# Fitting a minibinder to a DUF6841 domain

How can a small protein cover a surface where oily and charged groups lie side by side? Burying nonpolar atoms is generally favorable, but a polar group that gives up its water needs a partner in return. The target here, a DUF6841 domain-containing protein from Chloroflexota, poses this problem across a helix, nearby strands and a loop.

Target sequence: MTDLEQEVDQVFVDYFRDFSNLDLKAIVSYFHLPCTFIVPQEVFVFPSASEVEGFWGPRFADLKAQRFGHTERAAGNVRALNDDTAIASSLAVRYSEDGVELERRGATFILRKNGGEWKIVSLVHHSPDNVIQLN

The binder has 66 residues and meets this surface mainly through its strands.

Starting sequence: MKAMIIYKTEDGEYEYKWVEVPEDLEDLKEELKKYGYAIEKIDEIDGYYVFYLKSKGKKFDLFVPA

Predicted complex (target, then binder):
């Protein structure tokens, strides 16, 4: 894994930690503005942080209602596309405080580095079975 | 105002949809009943009113900014 790919991999280490803490402000900050969320039944385009928050806020409240404990990056891999662009594909497995599996989510991300920071430009939600092998 | 519906599909995945809802909660309750949603429970979690809805045997959770 290249140094650039290690940088992007670290972004997702931090992302999964902040997600496990339900740190809404931190999670919103990982996204480029504008960004695009492609989910199975809708395409969202978010020009502002408050709109990204409008997506993640309800999700975090829903997880909290289920006694969410943490999310595990059960699989994850990264590939550099250009000097300032990368793709990541991950399997998230979410657990309750008691260690019961709540859900699984496949997600694939396109990132761009601007001003020394990697930001997610696009998020695609997909089946856990369809995590892309990038290396 | 915009609110988020979260629901579970037949294959067990969670899906998300923006919807426009009345800002007044009593108007919202009335509209939901008019369109055939049963309101099973209303909670308040982290700055959201959470309406647990049922329609035609399927469950939908509506998250409205408080």

Nothing here is measured by experiment; structures and binding effects alike are computed predictions. Each design is made from, and compared with, the best one so far, called the current lead.

## Around the charged residues

Does changing binder Phe63 to Tyr enhance binding to the target?

No, predicted binding is about the same. On the binder's fifth strand, either ring rests against Pro58, Ala61 and Asp62 of the target helix. The new hydroxyl forms a hydrogen bond with target Asp62, which may only repay the cost of removing water from both groups. The starting design remains the current lead.

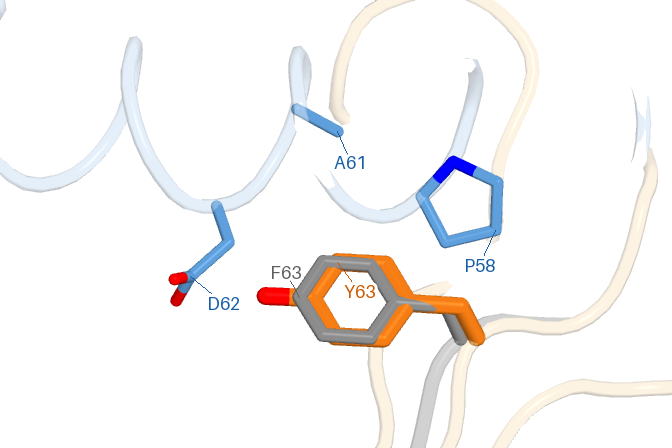
Binder Phe63 to Tyr beside target Pro58, Ala61 and Asp62, with the old side chain gray, the new one orange and target residues blue. Only one of the repeated predictions is pictured each time, with dashes for its possible hydrogen bonds; the discussion ignores those that don't recur across predictions.

Does the binder lose affinity when its Asp46 changes to Glu?

No, modelled affinity is preserved. Either acid in this loop lies against target Lys64 and forms a salt bridge with it, so the pairing seems to tolerate extra length. Binder Tyr14 also gains contact with target Arg59, to no clear benefit. Asp46 stays.

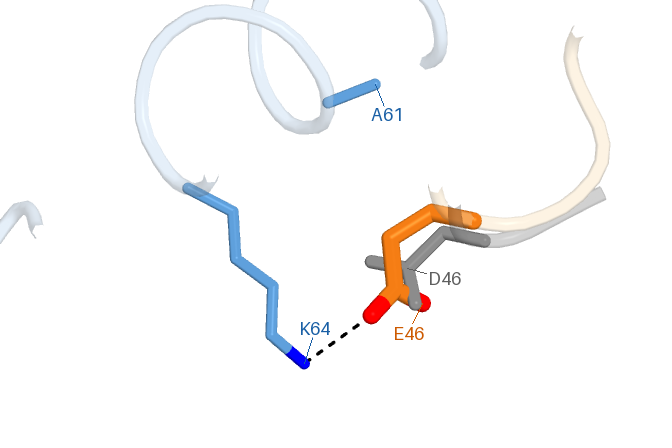
Binder Asp46 to Glu, with target Ala61 and Lys64.

True or false: changing binder Lys17 to Arg strengthens binding.

False; computed binding is essentially unchanged. Both side chains are positive, and both only graze target Glu42 from the second strand. Lys17 is retained.

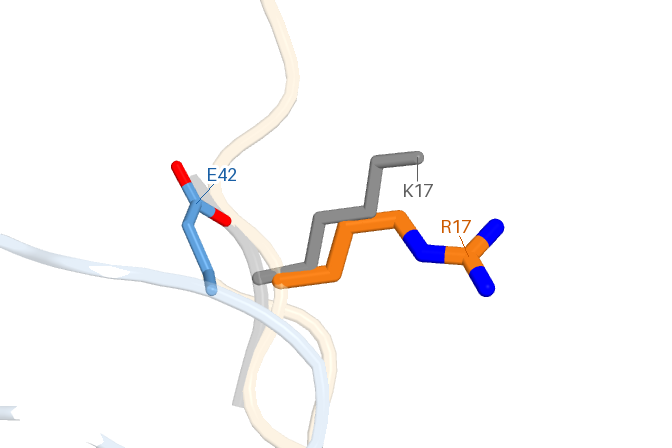
Binder Lys17 to Arg, with target Glu42.

Relative to the current lead, would changing binder Asp61 to Lys be expected to raise or lower binding?

Raise it, the prediction says. The aspartate on the fifth strand holds a negative charge close to target Asp62. Lysine replaces that repulsion with a salt bridge, which probably explains the gain. This design becomes the current lead.

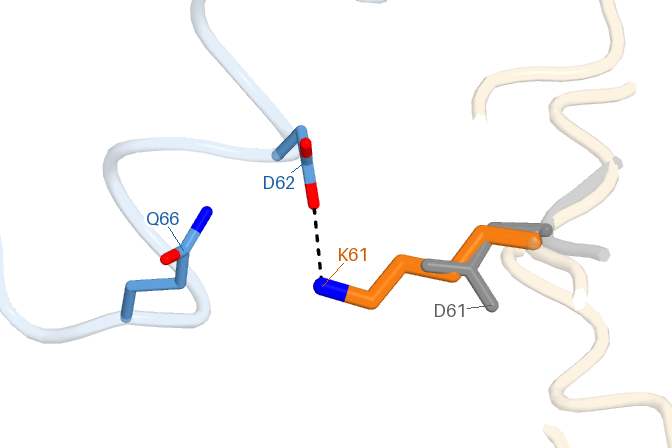
Binder Asp61 to Lys, with target Asp62 and Gln66.

With Lys61 in place, is this binder improved by Phe63 to Tyr?

It appears not; predicted binding worsens. The ring again keeps its contacts and adds a hydrogen bond to target Asp62. Elsewhere, binder Ile6 meets target Asp62, binder Tyr14 forms a hydrogen bond with target Gln66, and binder Ile45 leaves target Ala65. Perhaps the hydroxyl is worth less once the aspartate has a lysine partner. The same change can fare differently in a different background, and Phe63 stays.

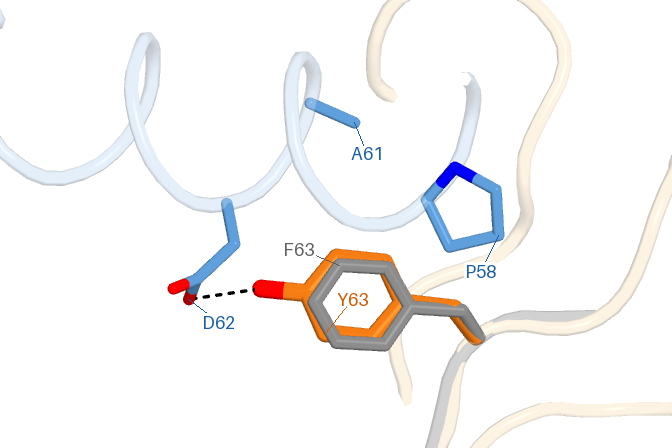
Binder Phe63 to Tyr, with target Pro58, Ala61 and Asp62.

I need a binder at least as good as the current lead. Does changing its Tyr14 to Lys clear that bar?

Yes, it is predicted to match it. This second-strand tyrosine leans on target Glu103, whereas lysine forms salt bridges with target Asp62 and Glu103. The backbone hydrogen bond to target Arg105 persists, and binder Ile6 shifts from target Pro58 to Asp62. The charge pairing may simply offset the lost ring contact. A tie leaves the current lead in place.

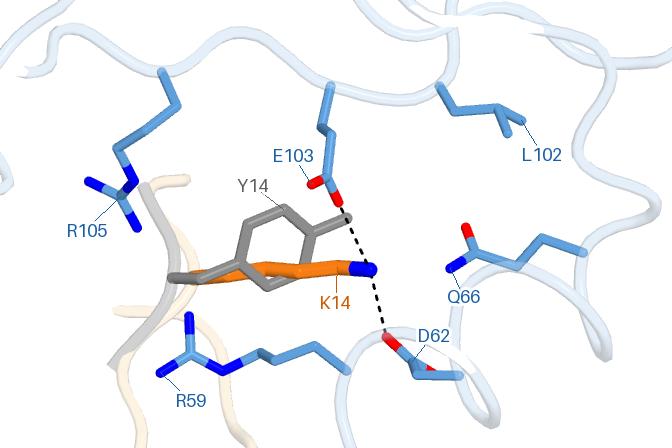
Binder Tyr14 to Lys, with target residues including Asp62, Glu103 and Arg105.

## Along the binder's sheet and loop

Does changing binder Lys8 to Glu and Leu25 to Pro enhance binding?

No, computed binding is essentially unaltered. Lys8, on the first strand, only brushes target Leu102, and glutamate finds no lasting partner. Position 25, in the binder's helix, makes no steady target contact as either residue. Binder Tyr14 and Tyr16 lose touch with target Glu103 and Val39, respectively, at no evident cost. Neither change is kept.

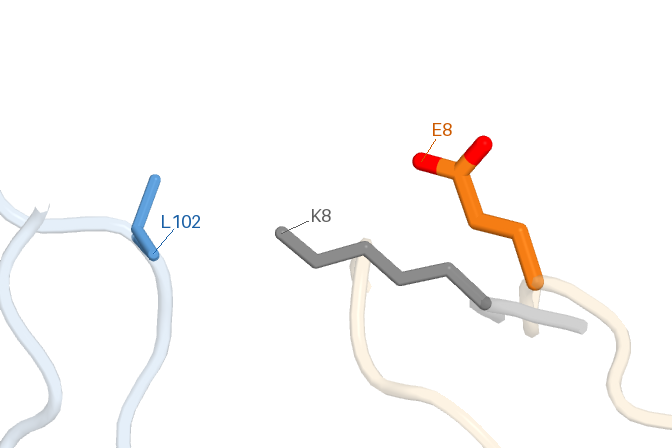
Binder Lys8 to Glu, with target Leu102.

Does the binder's Ile45 to Ala variant lose affinity for the target?

No, predicted affinity holds. Isoleucine on the third strand covers target Ala61, Lys64 and Ala65, while alanine scarcely reaches target Ala61. Meanwhile, binder Met4 gains contact with target Phe44, and binder Trp18 with target Phe46, which may compensate. Ile45 stays.

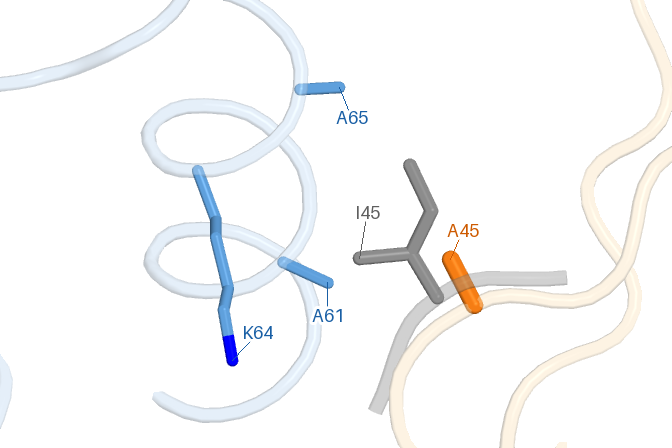
Binder Ile45 to Ala, with target Ala61, Lys64 and Ala65.

True or false: binder Asp46 to Ser, together with Phe63 to Tyr, strengthens binding.

False; modelled binding gets weaker. Serine gives up the salt bridge to target Lys64 and only skims that residue and target Ala61. Tyr63 makes its usual hydrogen bond to target Asp62. Since the tyrosine alone already sets this lead back, the cost of losing the bridge is uncertain. Both changes are dropped.

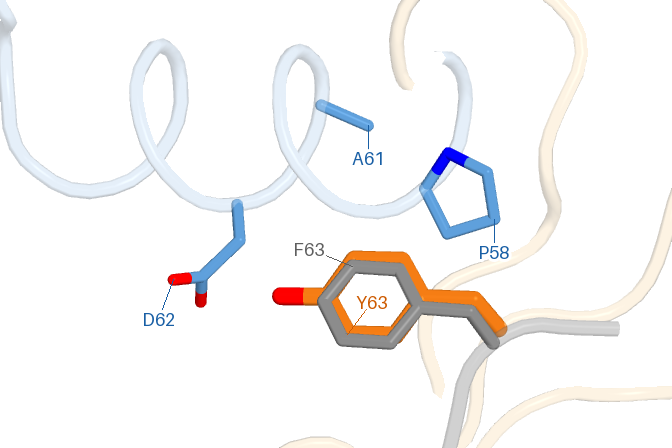
Binder Phe63 to Tyr, near target Pro58, Ala61 and Asp62.

Would changing binder Glu15 to Ile be expected to raise or lower binding relative to the current lead?

Most likely raise it, according to the model. Both side chains sit against Pro40 and Gln41 in a target loop, but isoleucine plausibly suits the proline ring better and has no charge to desolvate. Along the same second strand, binder Glu13 gains contact with target Pro40, and binder Lys17 forms a salt bridge with target Glu42. The gain comes despite lost hydrogen bonds between binder Tyr14 and target Arg105, and between binder Tyr16 and target Arg59. Ile15 joins Lys61 in the current lead.

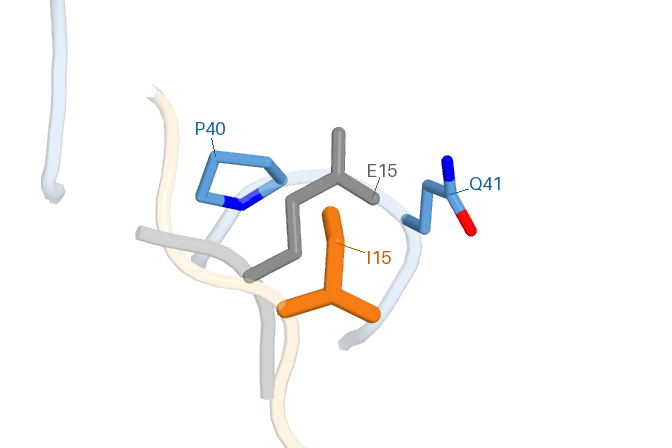
Binder Glu15 to Ile, with target Pro40 and Gln41.

Is this binder improved by Ile6 to Leu?

It appears not; computed binding worsens. Isoleucine on the first strand touches target Pro58, while leucine meets target Asp62 instead. Ile6 has made that shift in another design without an overall penalty, so the contacts are an incomplete explanation. Its branching near the backbone, which generally suits strands, may matter. Ile6 stays.

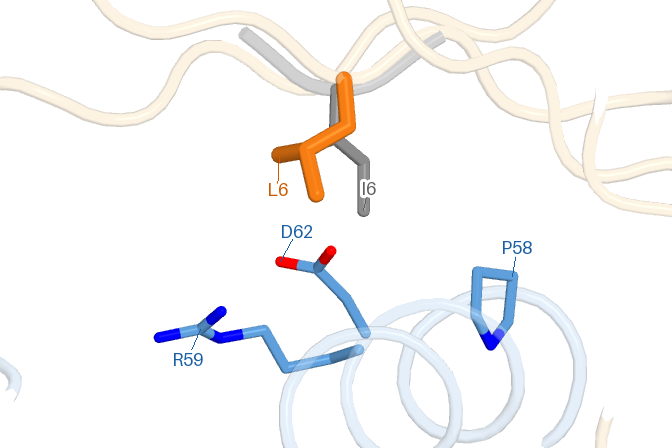
Binder Ile6 to Leu, with target Pro58, Arg59 and Asp62.

I need to at least equal the current lead. Does changing binder Ile45 to Glu meet that bar?

No, it is predicted to fall short. Glutamate keeps contact with target Ala61 and Lys64 but loses Ala65, while binder Asp46 picks up target Ala61. Alanine is tolerated in an earlier lead with even less contact, so the likelier problem is a charge placed against nonpolar surface without a salt bridge. Ile45 is retained.

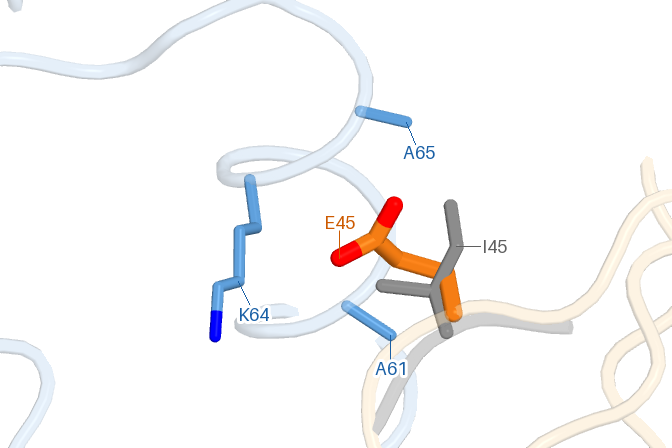
Binder Ile45 to Glu, with target Ala61, Lys64 and Ala65.

## The phenylalanine patch and the target helix

Does changing binder Tyr16 to Met and Trp18 to Phe enhance binding?

Yes, predicted binding is greatly enhanced. Both positions lie on the second strand. Tyr16 touches target Val39, Phe44, Phe55 and Arg59, and methionine keeps only Phe55 and Arg59. Trp18 touches target Phe44 and Gly54, and phenylalanine extends that reach to target Phe46 and Phe55.

Elsewhere, binder Lys17 gains a hydrogen bond to target Gln41, binder Tyr14 loses one to target Glu103, and binder Ile6 moves from target Pro58 to Asp62. The smaller, less polar pair may settle more snugly among the target's rings, though neither change can be credited alone. Both enter the current lead.

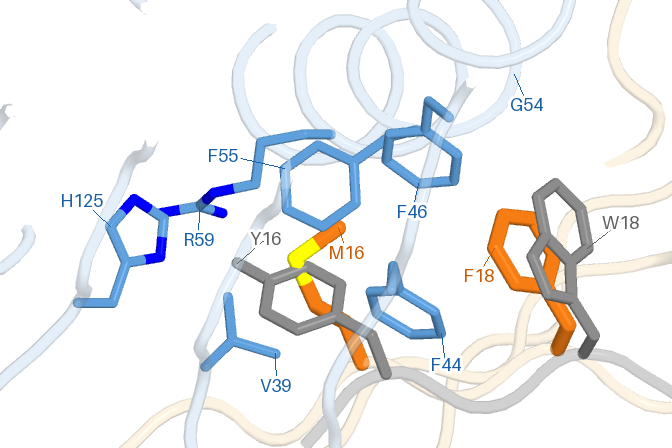
Binder Tyr16 to Met and Trp18 to Phe, with target residues including Phe44, Phe46, Gly54, Phe55 and Arg59.

Does a binder carrying Ile45 to Glu and Phe63 to Tyr lose affinity?

Yes, a great deal of predicted affinity is lost. Glu45 again gives up target Ala65, and Tyr63 again bonds to target Asp62. Each change has been unfavorable alone in an earlier lead, so their costs may be accumulating. Neither is kept.

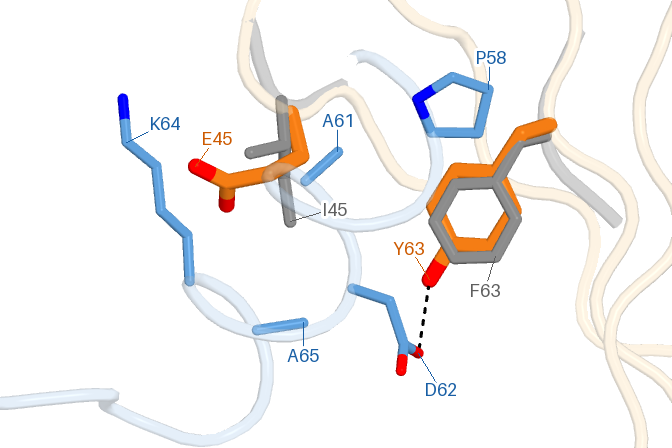
Binder Ile45 to Glu and Phe63 to Tyr, with target Pro58, Ala61, Asp62, Lys64 and Ala65.

True or false: binder Tyr48 to Phe, combined with Phe63 to Tyr, strengthens binding.

False; computed binding gets much weaker. On the fourth strand, Tyr48 lies over target Gly57 and Pro58, and phenylalanine keeps both while adding target Ala61. Tyr63 bonds to target Asp62, and binder Lys17 loses its salt bridge to target Glu42. That loss and the new hydroxyl may both contribute, but the share due to Phe48 is unknown. The current lead stands.

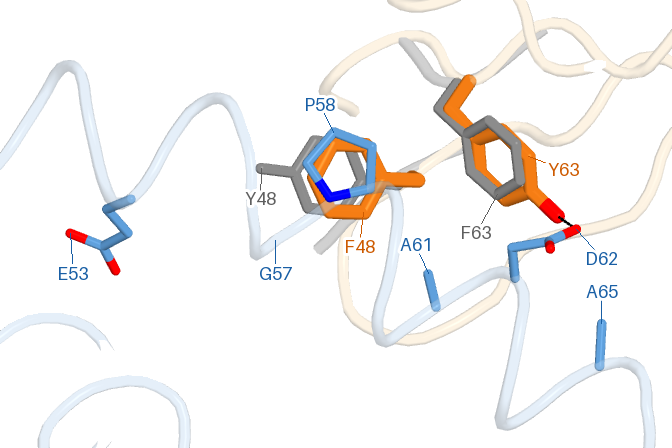
Binder Tyr48 to Phe and Phe63 to Tyr, with target residues including Gly57, Pro58, Ala61 and Asp62.

Relative to the current lead, would binder Asp46 to Tyr plus Tyr48 to Phe be expected to raise or lower binding?

Lower it, by this prediction. Tyr46 abandons target Lys64 for target Leu22, Phe60 and Ala61, forming a hydrogen bond with the leucine's backbone. Binder Phe48 gains target Ala61 as binder Ile45 loses it, and binder Met16 parts from target Arg59. The new contacts seem not to repay the lost salt bridge and packing, although the changes cannot be judged separately. Both are discarded.

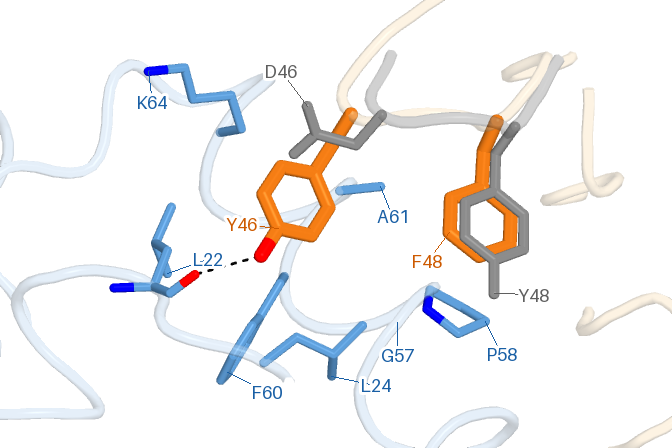
Binder Asp46 to Tyr and Tyr48 to Phe, with target residues including Leu22, Pro58, Phe60, Ala61 and Lys64.

Is this binder improved by Met4 to Tyr?

It appears not; modelled binding worsens sharply. Either side chain reaches target Phe55 and Pro58 from the first strand, but with tyrosine present, binder Met16 loses target Arg59. The contacts alone hardly explain so large a drop. A rigid ring may crowd a space that flexible methionine fills comfortably. Met4 stays.

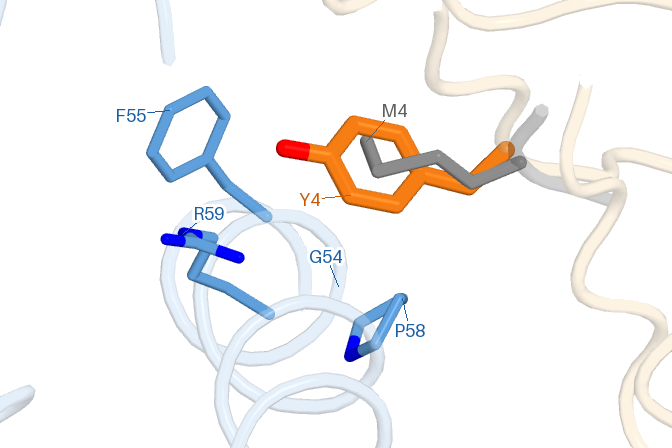
Binder Met4 to Tyr, with target Gly54, Phe55, Pro58 and Arg59.

I need a binder no worse than the current lead. Does one with Met16 to Phe and Phe63 to Ile qualify?

Yes, its predicted binding is about equal. Phe16 keeps target Phe55 and Arg59 and adds Arg105, while Ile63 keeps target Pro58 and Asp62 but loses Ala61. Binder Tyr48 takes up contact with that alanine, and binder Lys61 nestles against target Asp62. Both nonpolar replacements may be tolerated, or their effects may cancel. Neither is adopted.

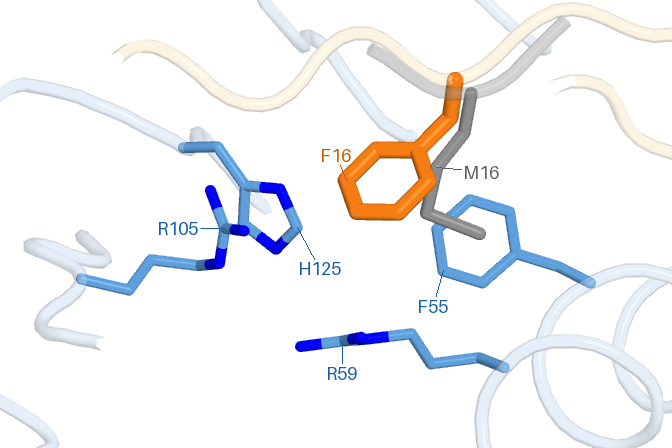
Binder Met16 to Phe, with target Phe55, Arg59, Arg105 and His125.

Does changing binder Tyr14 to Phe and Phe63 to Tyr enhance binding?

No, it greatly reduces predicted binding. The ring at binder position 14 moves from target Glu103 to Arg59, Tyr63 bonds to target Asp62, and the salt bridge between binder Lys17 and target Glu42 disappears. Tyr63 is a plausible contributor, but the effect of Phe14 is not isolated. The current lead is unchanged.

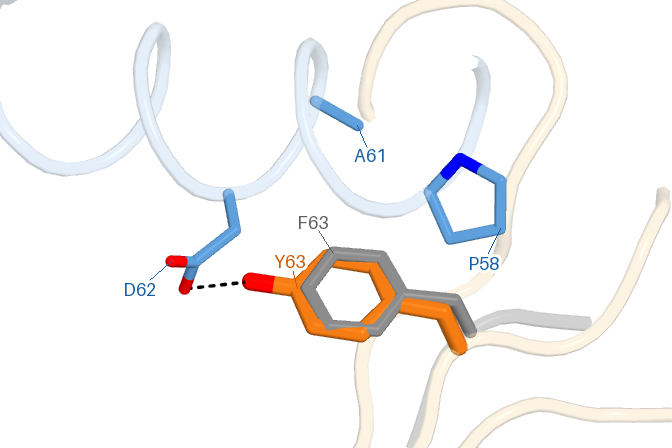
Binder Phe63 to Tyr, alongside target Pro58, Ala61 and Asp62.

## The interface as a whole

The best design carries Glu15 to Ile, Tyr16 to Met, Trp18 to Phe and Asp61 to Lys, and is predicted to bind far better than the start, through a confidently modelled interface.

Final sequence: MKAMIIYKTEDGEYIMKFVEVPEDLEDLKEELKKYGYAIEKIDEIDGYYVFYLKSKGKKFKLFVPA

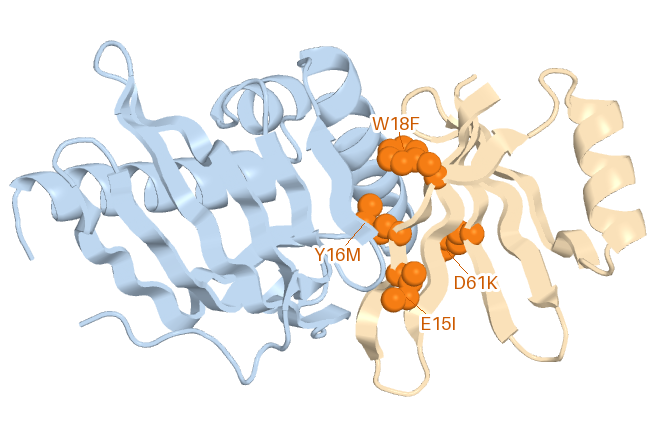
The final complex, with the target pale blue, the binder pale orange and side chains that differ from the start as orange spheres.

What does this target want from a binder? The predictions favor nonpolar side chains of moderate size along the binder's second strand: isoleucine at 15 against target Pro40, and methionine at 16 with phenylalanine at 18 over target Phe44, Phe46 and Phe55. Binder Met4, Ile6, Ile45, Tyr48 and Phe63 cover the target helix.

Around that packing, they favor complementary charges, most clearly lysine at binder position 61 opposite target Asp62. The best design also pairs binder Lys17 with target Glu42 and binder Asp46 with target Lys64, though the value of those bridges is not isolated.

The predictions disfavor an acid at binder position 45 or 61, tyrosine at 4 and leucine at 6. Once Lys61 is present they also disfavor tyrosine at 63, where a nonpolar side chain is the safer choice even though it forgoes a hydrogen bond.